A phenylalanine projected from a loop at the heart of the binding site on the target, a deazaflavin-dependent nitroreductase family oxidoreductase from Actinomycetota. The starting binder was an 87-residue, four-helix miniprotein. All structures and binding effects below were model predictions, not experimental findings.

Target: MPSISGRAANVMSKHLPWLGKKGTERQVKQFRQSGGTKGNAMFGKPVFLLDVVGRSSGELRPVMLMLVRRDDDLVVIGSNGGNPATPNWYKNLMAADTAEVMVPGGERWTVTARELAEGPERDEAWRLAAQAYPDFDSYQQLTDRRIPVALLERA

Starting binder: NDADEREVVREVRRRLVQMFLSGTGFNSVEGYRLVRDTLFRLLSRITSSRRLLRRLRRLFRRIERAVRRYAESGDLSLMIALAREDD

Backbone model:
Amino acid sequence: MPSISGRAANVMSKHLPWLGKKGTERQVKQFRQSGGTKGNAMFGKPVFLLDVVGRSSGELRPVMLMLVRRDDDLVVIGSNGGNPATPNWYKNLMAADTAEVMVPGGERWTVTARELAEGPERDEAWRLAAQAYPDFDSYQQLTDRRIPVALLERA
Amino acid sequence: NDADEREVVREVRRRLVQMFLSGTGFNSVEGYRLVRDTLFRLLSRITSSRRLLRRLRRLFRRIERAVRRYAESGDLSLMIALAREDD
Repeated sequence: MPSISGRAANVMSKHLPWLGKKGTERQVKQFRQSGGTKGNAMFGKPVFLLDVVGRSSGELRPVMLMLVRRDDDLVVIGSNGGNPATPNWYKNLMAADTAEVMVPGGERWTVTARELAEGPERDEAWRLAAQAYPDFDSYQQLTDRRIPVALLERA
Repeated sequence: NDADEREVVREVRRRLVQMFLSGTGFNSVEGYRLVRDTLFRLLSRITSSRRLLRRLRRLFRRIERAVRRYAESGDLSLMIALAREDD
């Protein structure tokens, strides 16, 4: 007879990923249908839509990311909430030739991604992100992995 | 038994905290509550232990407080404490 912890683990493994996927799908749909005037925040902080082709599937994969600007570029942080693995959207982004962004208000454009090497440019991008979203400093405390930083530049 | 039930509580905490920190599953206090309610309903079907269900309700309140603190002020400290509880 499976232990109650084994049965609970099965329940969570079966249902939590699906609930997560549905929540993301609803926000993306709301954001797209409204031209970026709805579904444009996570916990009151502005977000933008990134569409990138999946490395394995070839399908367009949407993700909502914290909106952090550096001049005309967008800063993205490959954090996975302290998880030691780099998130799939970031890996897909680094493998893609281009990606599409849409910001609140509906402006859309094509970008290329440039991962920032250790140095002053990365430090500035991190500072901008942490000013807007202090959680990035906290996420670095949770992992030994150096969290990667990239700029999304207009193609 | 009690050890097994405590393991359920720890695993639920780890999974929900990881969903929050990774940005998957919910992006608001209301979103958390939907996940909480769905999960509690499902777990209630696999146990009749009043002690376990009481512990789960207490855990869910602790997590809600951390989510609300973050939503209201950007303060992640309660969530980080939950993430490190087993350290």

Each mutant was compared with the parent, the best design up to that point. Mutated positions always belong to the binder.

## Mutant 1: V67K

V67, in helix 3, rested against the loop phenylalanine, target F43. Lysine here was predicted to weaken binding. It made no lasting contact, and binder N27 lost its hydrogen bonds to target Q27 and F43. A charged side chain probably suited the aromatic ring poorly.

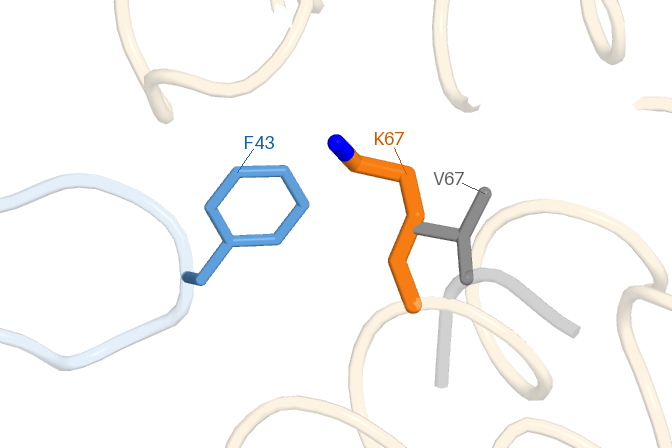
V67K beside target F43, with the old side chain gray, the new one orange and target residues blue. These views use one predicted model apiece and draw its polar contacts as dashes; the text counts only contacts that most of the models share.

## Mutant 2: L34V+V67L+A71L

V67 and A71 both touched target F43, while L34 had no stable contact. The mutant was less likely to bind, by the model. Both new leucines reached F43, but binder N27 lost its backbone hydrogen bond to it, possibly through crowding.

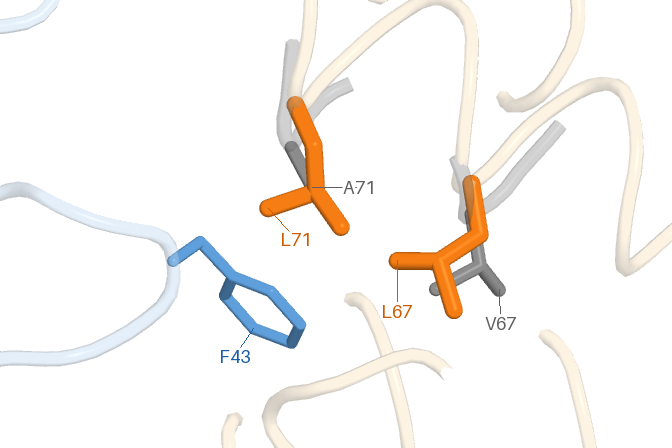
A71L and V67L with target F43.

## Mutant 3: D2E

D2, at the start of helix 1, made no persistent target contact. Predicted binding was essentially unchanged, and the parent was retained. Glutamate likewise stayed off the target and preserved the charge.

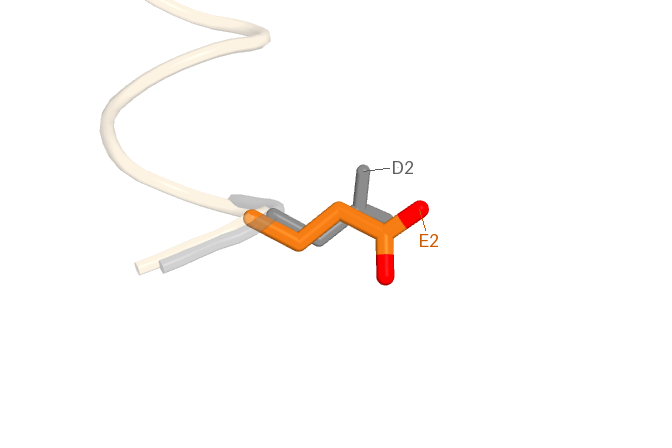
D2E, with no target residue close enough to draw.

## Mutant 4: E11M

E11, in helix 1, only grazed target M12. Methionine left the modelled likelihood of binding about the same and was not adopted. It lay against target S5, A9 and M12, so added contact alone was evidently insufficient.

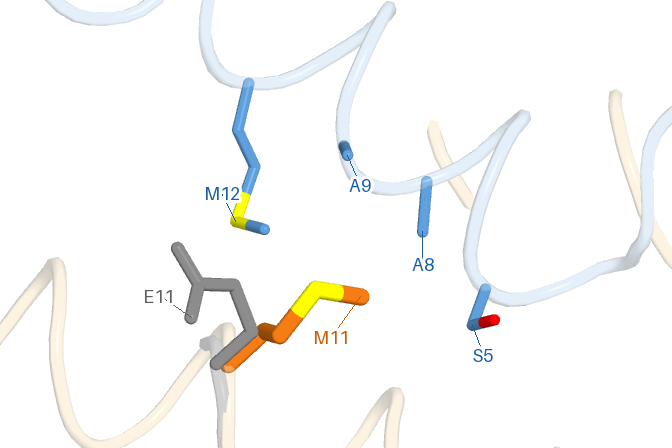
E11M with target S5, A8, A9 and M12.

## Mutant 5: E11M+Q18R+G31D

E11 skimmed target M12, Q18 skimmed target N80 and N83, and G31 in helix 2 had no steady partner. Together the mutations were predicted to strengthen binding, and this mutant became the parent. M11 covered target S5, A8 and A9, R18 made a backbone hydrogen bond with target N83, and D31 formed a salt bridge with target R26. Since E11M alone had been neutral, the gain probably required at least one of the other mutations.

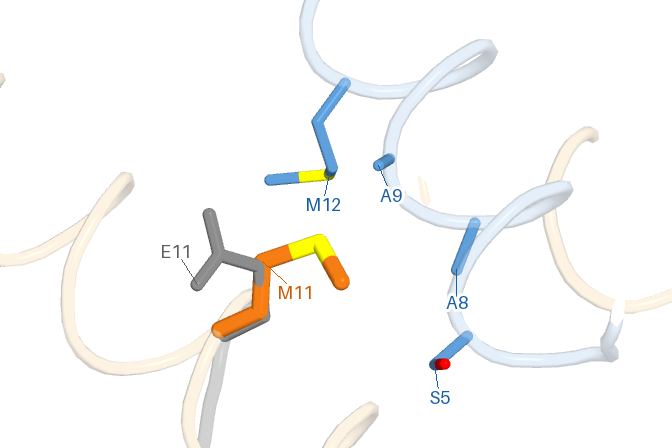
E11M with target S5, A8, A9 and M12.

## Mutant 6: L21F+L39E+Y70W

L21 touched target G81, and L39 sat against target M12 and L19. Y70 contacted target F43 and hydrogen-bonded to target K45, Y133 and D135. By the model, the mutant was far less likely to bind. No reliable binding mode emerged. Placing a charge against hydrophobic residues and removing the tyrosine hydroxyl were both plausible causes.

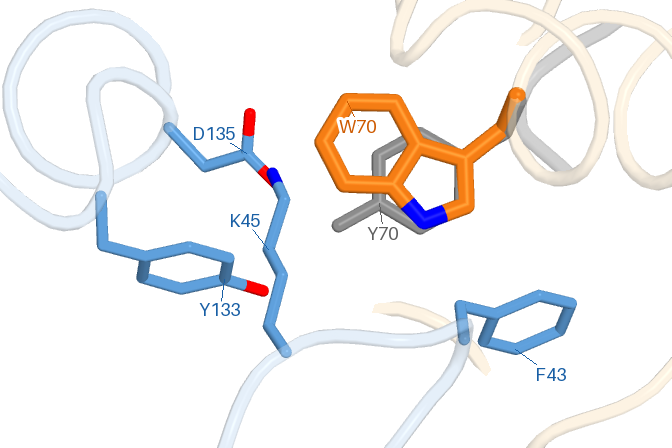
Y70W, superimposed on the parent's pose, with target F43, K45, Y133 and D135.

## Mutant 7: R15F+R18I+M19Y

Along helix 1, R15 contacted target M12, R18 target N83, and M19 target L16. The combination was predicted to weaken binding greatly. F15 reached target M12 and L16, and Y19 hydrogen-bonded to the backbone of target G20, but I18 lost N83. Replacing two arginines with hydrophobic residues may have cost more than the aromatic rings added.

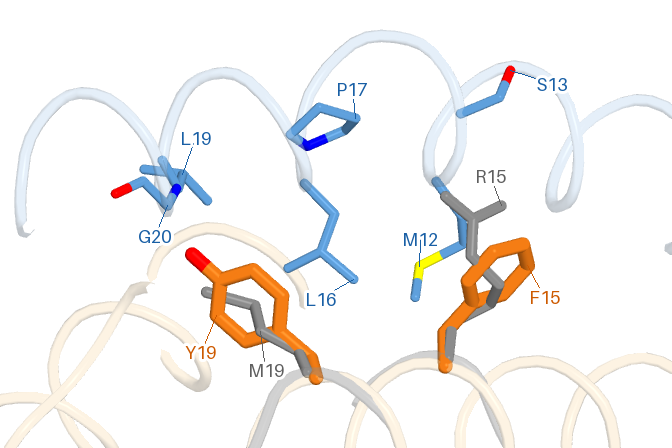
R15F and M19Y near target M12, L16 and G20.

## Mutant 8: R18I+L21F+S28D

R18 hydrogen-bonded to target N83, L21 touched target G81, and loop residue S28 brushed target F43. The model rated this mutant much less likely to bind. I18 hardly reached N83, F21 shifted to target Y139, and D28 remained marginal. R18I and L21F had each appeared in another strongly disfavored mutant, making both suspect, although neither was isolated.

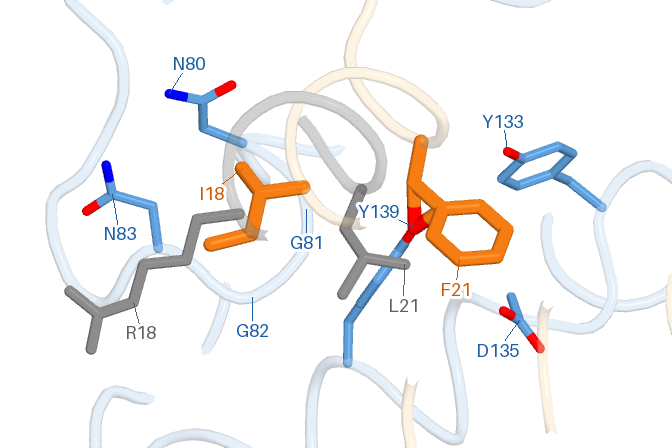
L21F and R18I near target G81, N83 and Y139.

## Mutant 9: T38L

T38, in helix 2, lay against target L19. The mutation was predicted to weaken binding. Leucine kept that contact, but the salt bridge from binder D31 to target R26 disappeared, as did binder L39's contact with target M12. The larger side chain may have displaced the helix.

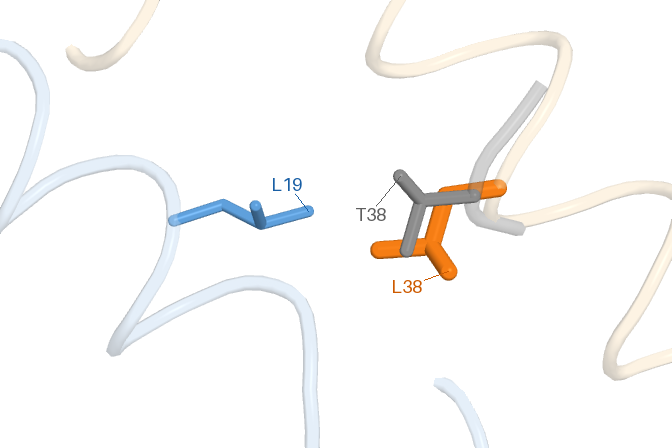
T38L beside target L19.

## Mutant 10: R18N+N27F+L52N

R18 engaged target N83, and L52 only just reached target I4. Loop residue N27 touched target M42 and hydrogen-bonded to target Q27 and, backbone to backbone, F43. The mutant was about as likely to bind, by the model, and the parent stayed. N18 and N52 made no stable contacts, whereas F27 kept the backbone bond and spread over target G23, T24, Q27, M42 and M64. Gains and losses may have cancelled.

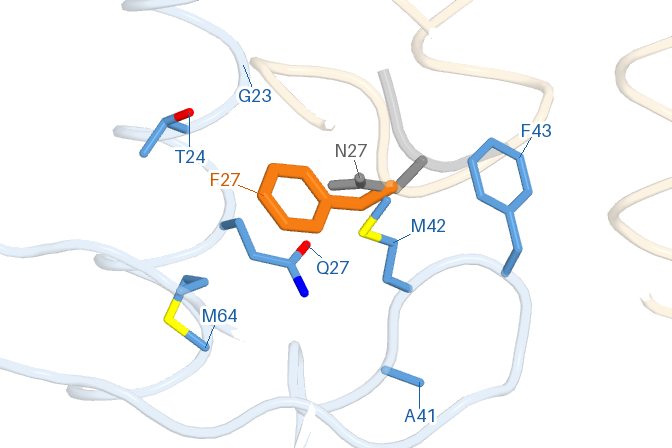
N27F near target G23, T24, Q27, M42, F43 and M64.

## Mutant 11: R18S+M19E+S73A

R18 contacted target N83 and M19 target L16, while S73 had no regular partner. Weaker binding was predicted. S18 still hydrogen-bonded to N83, and A73 stayed off the target. E19 put a carboxylate against hydrophobic L16, a plausible but unconfirmed cause.

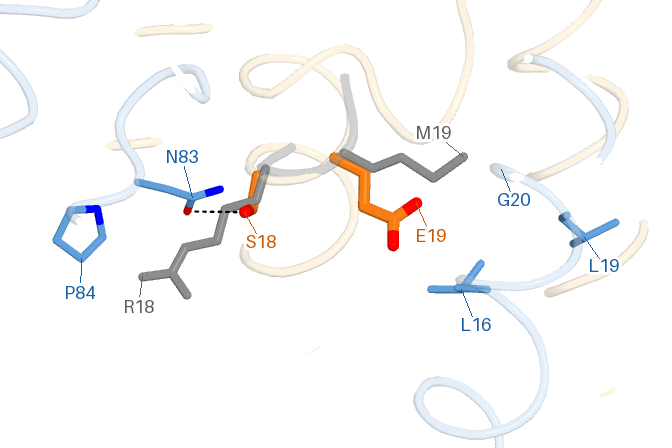
R18S and M19E near target L16 and N83.

## Mutant 12: L43I

L43, in helix 2, nestled against target A8 and V11. Isoleucine made the design less likely to bind, by the model. Both contacts were lost, suggesting that a side chain branching closer to the backbone fitted this shallow surface poorly.

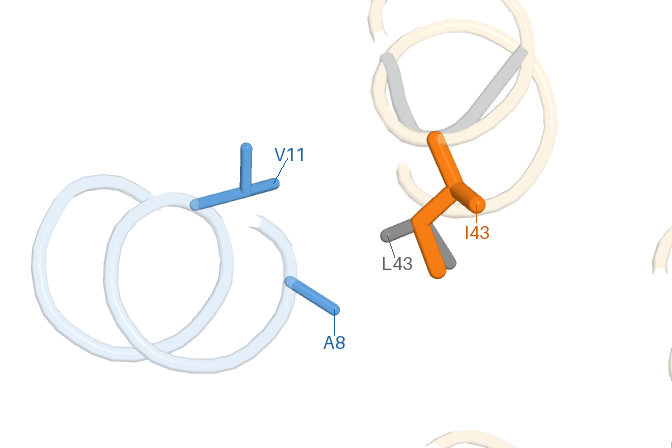
L43I with target A8 and V11.

## Mutant 13: V35Y

V35, also in helix 2, touched target L19. Tyrosine was predicted to strengthen binding and was carried into the new parent. It kept the L19 contact, while binder G25 gained a backbone hydrogen bond with target T24 and binder F26 met target F43. The larger ring may have helped seat the adjacent binder loop.

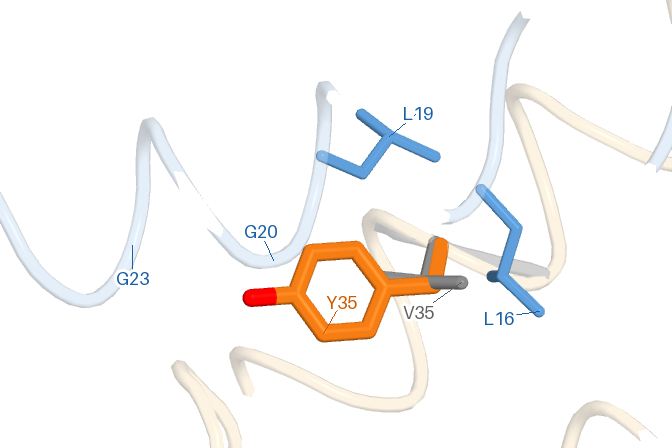
V35Y with target L16, L19, G20 and G23.

## Mutant 14: E7R+F26R+R84E

E7 contacted target S5 and F26 target F43. R84, in helix 4, hydrogen-bonded to the backbone of target Q141 and leaned on target L142. The model predicted much weaker binding. R7 scarcely touched S5, R26 of the binder turned to target Q27, and E84 disengaged. Binder N27 lost its backbone bond to F43 and binder V67 its contact there, so disruption around that ring probably contributed.

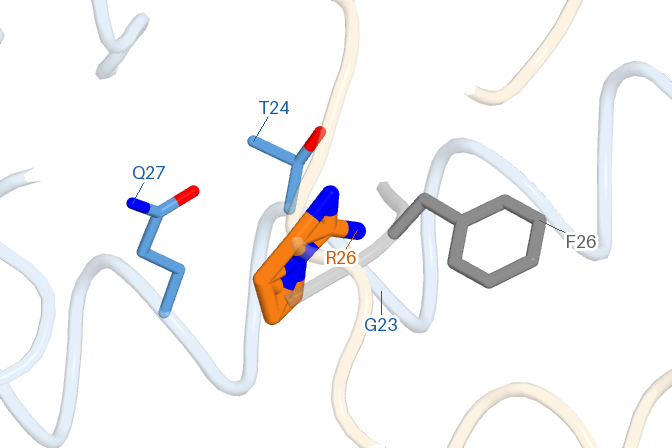
F26R, with the parent superimposed on the new pose, near target G23, T24 and Q27.

## Mutant 15: R84H

R84 contacted target L142 and the backbone of target Q141. With histidine, the binder was less likely to bind, by the model. The L142 contact survived but the hydrogen bond did not, probably because the shorter side chain could not reach.

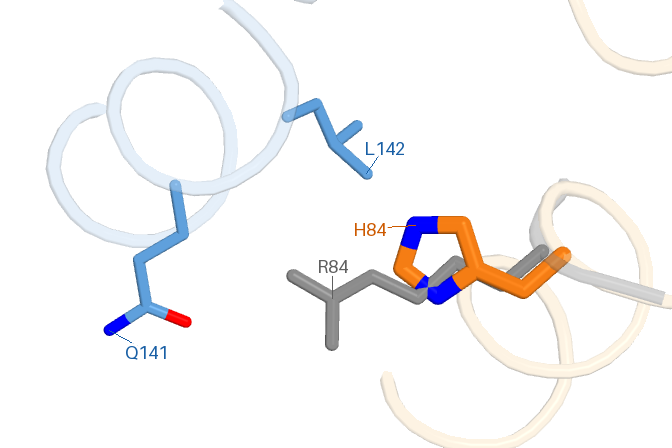
R84H with target Q141 and L142.

## Mutant 16: N27F+L43Q+I80V

N27 engaged target Q27, M42 and F43, L43 touched target A8 and V11, and I80 met target L142. These mutations were predicted to weaken binding sharply. F27 kept the backbone bond to F43, Q43 exchanged target V11 for M12 and hydrogen-bonded to the A8 backbone, and V80 nearly lost contact. Binder D4 also lost its hydrogen bonds to target I4 and S5. Because N27F had appeared in a neutral mutant, the other mutations were likelier causes.

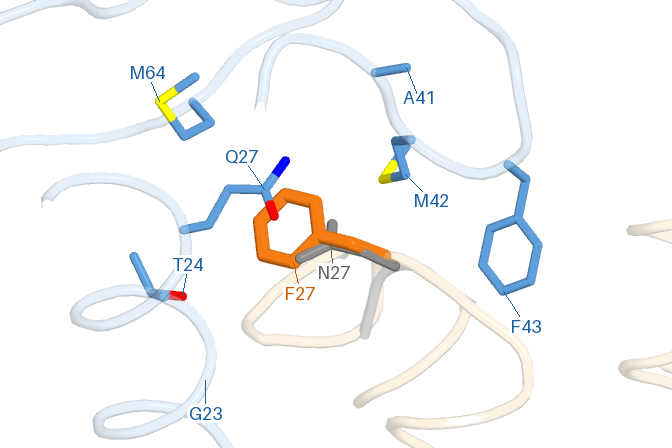
N27F near target Q27, M42, F43 and M64.

## Mutant 17: S28I

S28 made only glancing contact with target F43. The isoleucine mutant was far less likely to bind, by the model. I28 had no stable contact, and binder G25 lost its bond to target T24. The contacts did not explain so large an effect, although a bulky, branched residue may have strained the loop.

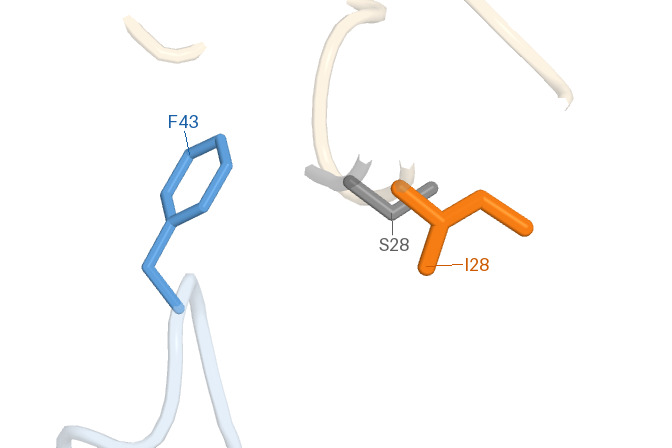
S28I beside target F43.

## What the predictions favored

The best design was mutant 13, carrying E11M+Q18R+G31D+V35Y. It was far more likely to bind than the starting binder, by the model, and had a confidently predicted interface.

Final binder: NDADEREVVRMVRRRLVRMFLSGTGFNSVEDYRLYRDTLFRLLSRITSSRRLLRRLRRLFRRIERAVRRYAESGDLSLMIALAREDD

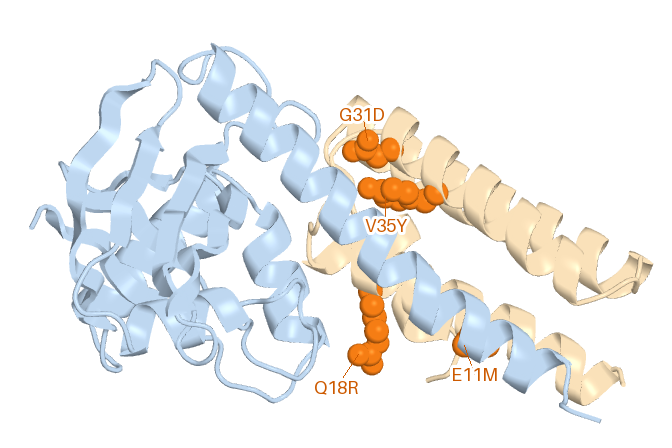
The final complex, with the target pale blue, the binder pale orange and side chains that differ from the start as orange spheres.

The predictions favored a snug, uncharged enclosure for target F43, built from binder F20, F26, V67, Y70 and A71, with a backbone hydrogen bond from position 27 and serine kept at 28. Against the target's helical stretch from A8 to L19, they favored hydrophobic binder residues at 19, 39 and 43, tyrosine at 35 and the compact threonine at 38.

Polar contacts ringed these surfaces in the preferred design: binder D4 with target I4 and S5, D31 with target R26, Y70 with target K45 and D135, and the long R84 with the target Q141 backbone. Binder R18 lay against target N83, though one neutral mutant lacked it.

The model disfavored lysine at 67, leucine at 38, isoleucine at 28 or 43, and histidine at 84. On the weaker evidence of combined mutations, it also disfavored acidic residues at 19 or 39, isoleucine at 18, phenylalanine at 21 and extra bulk around target F43.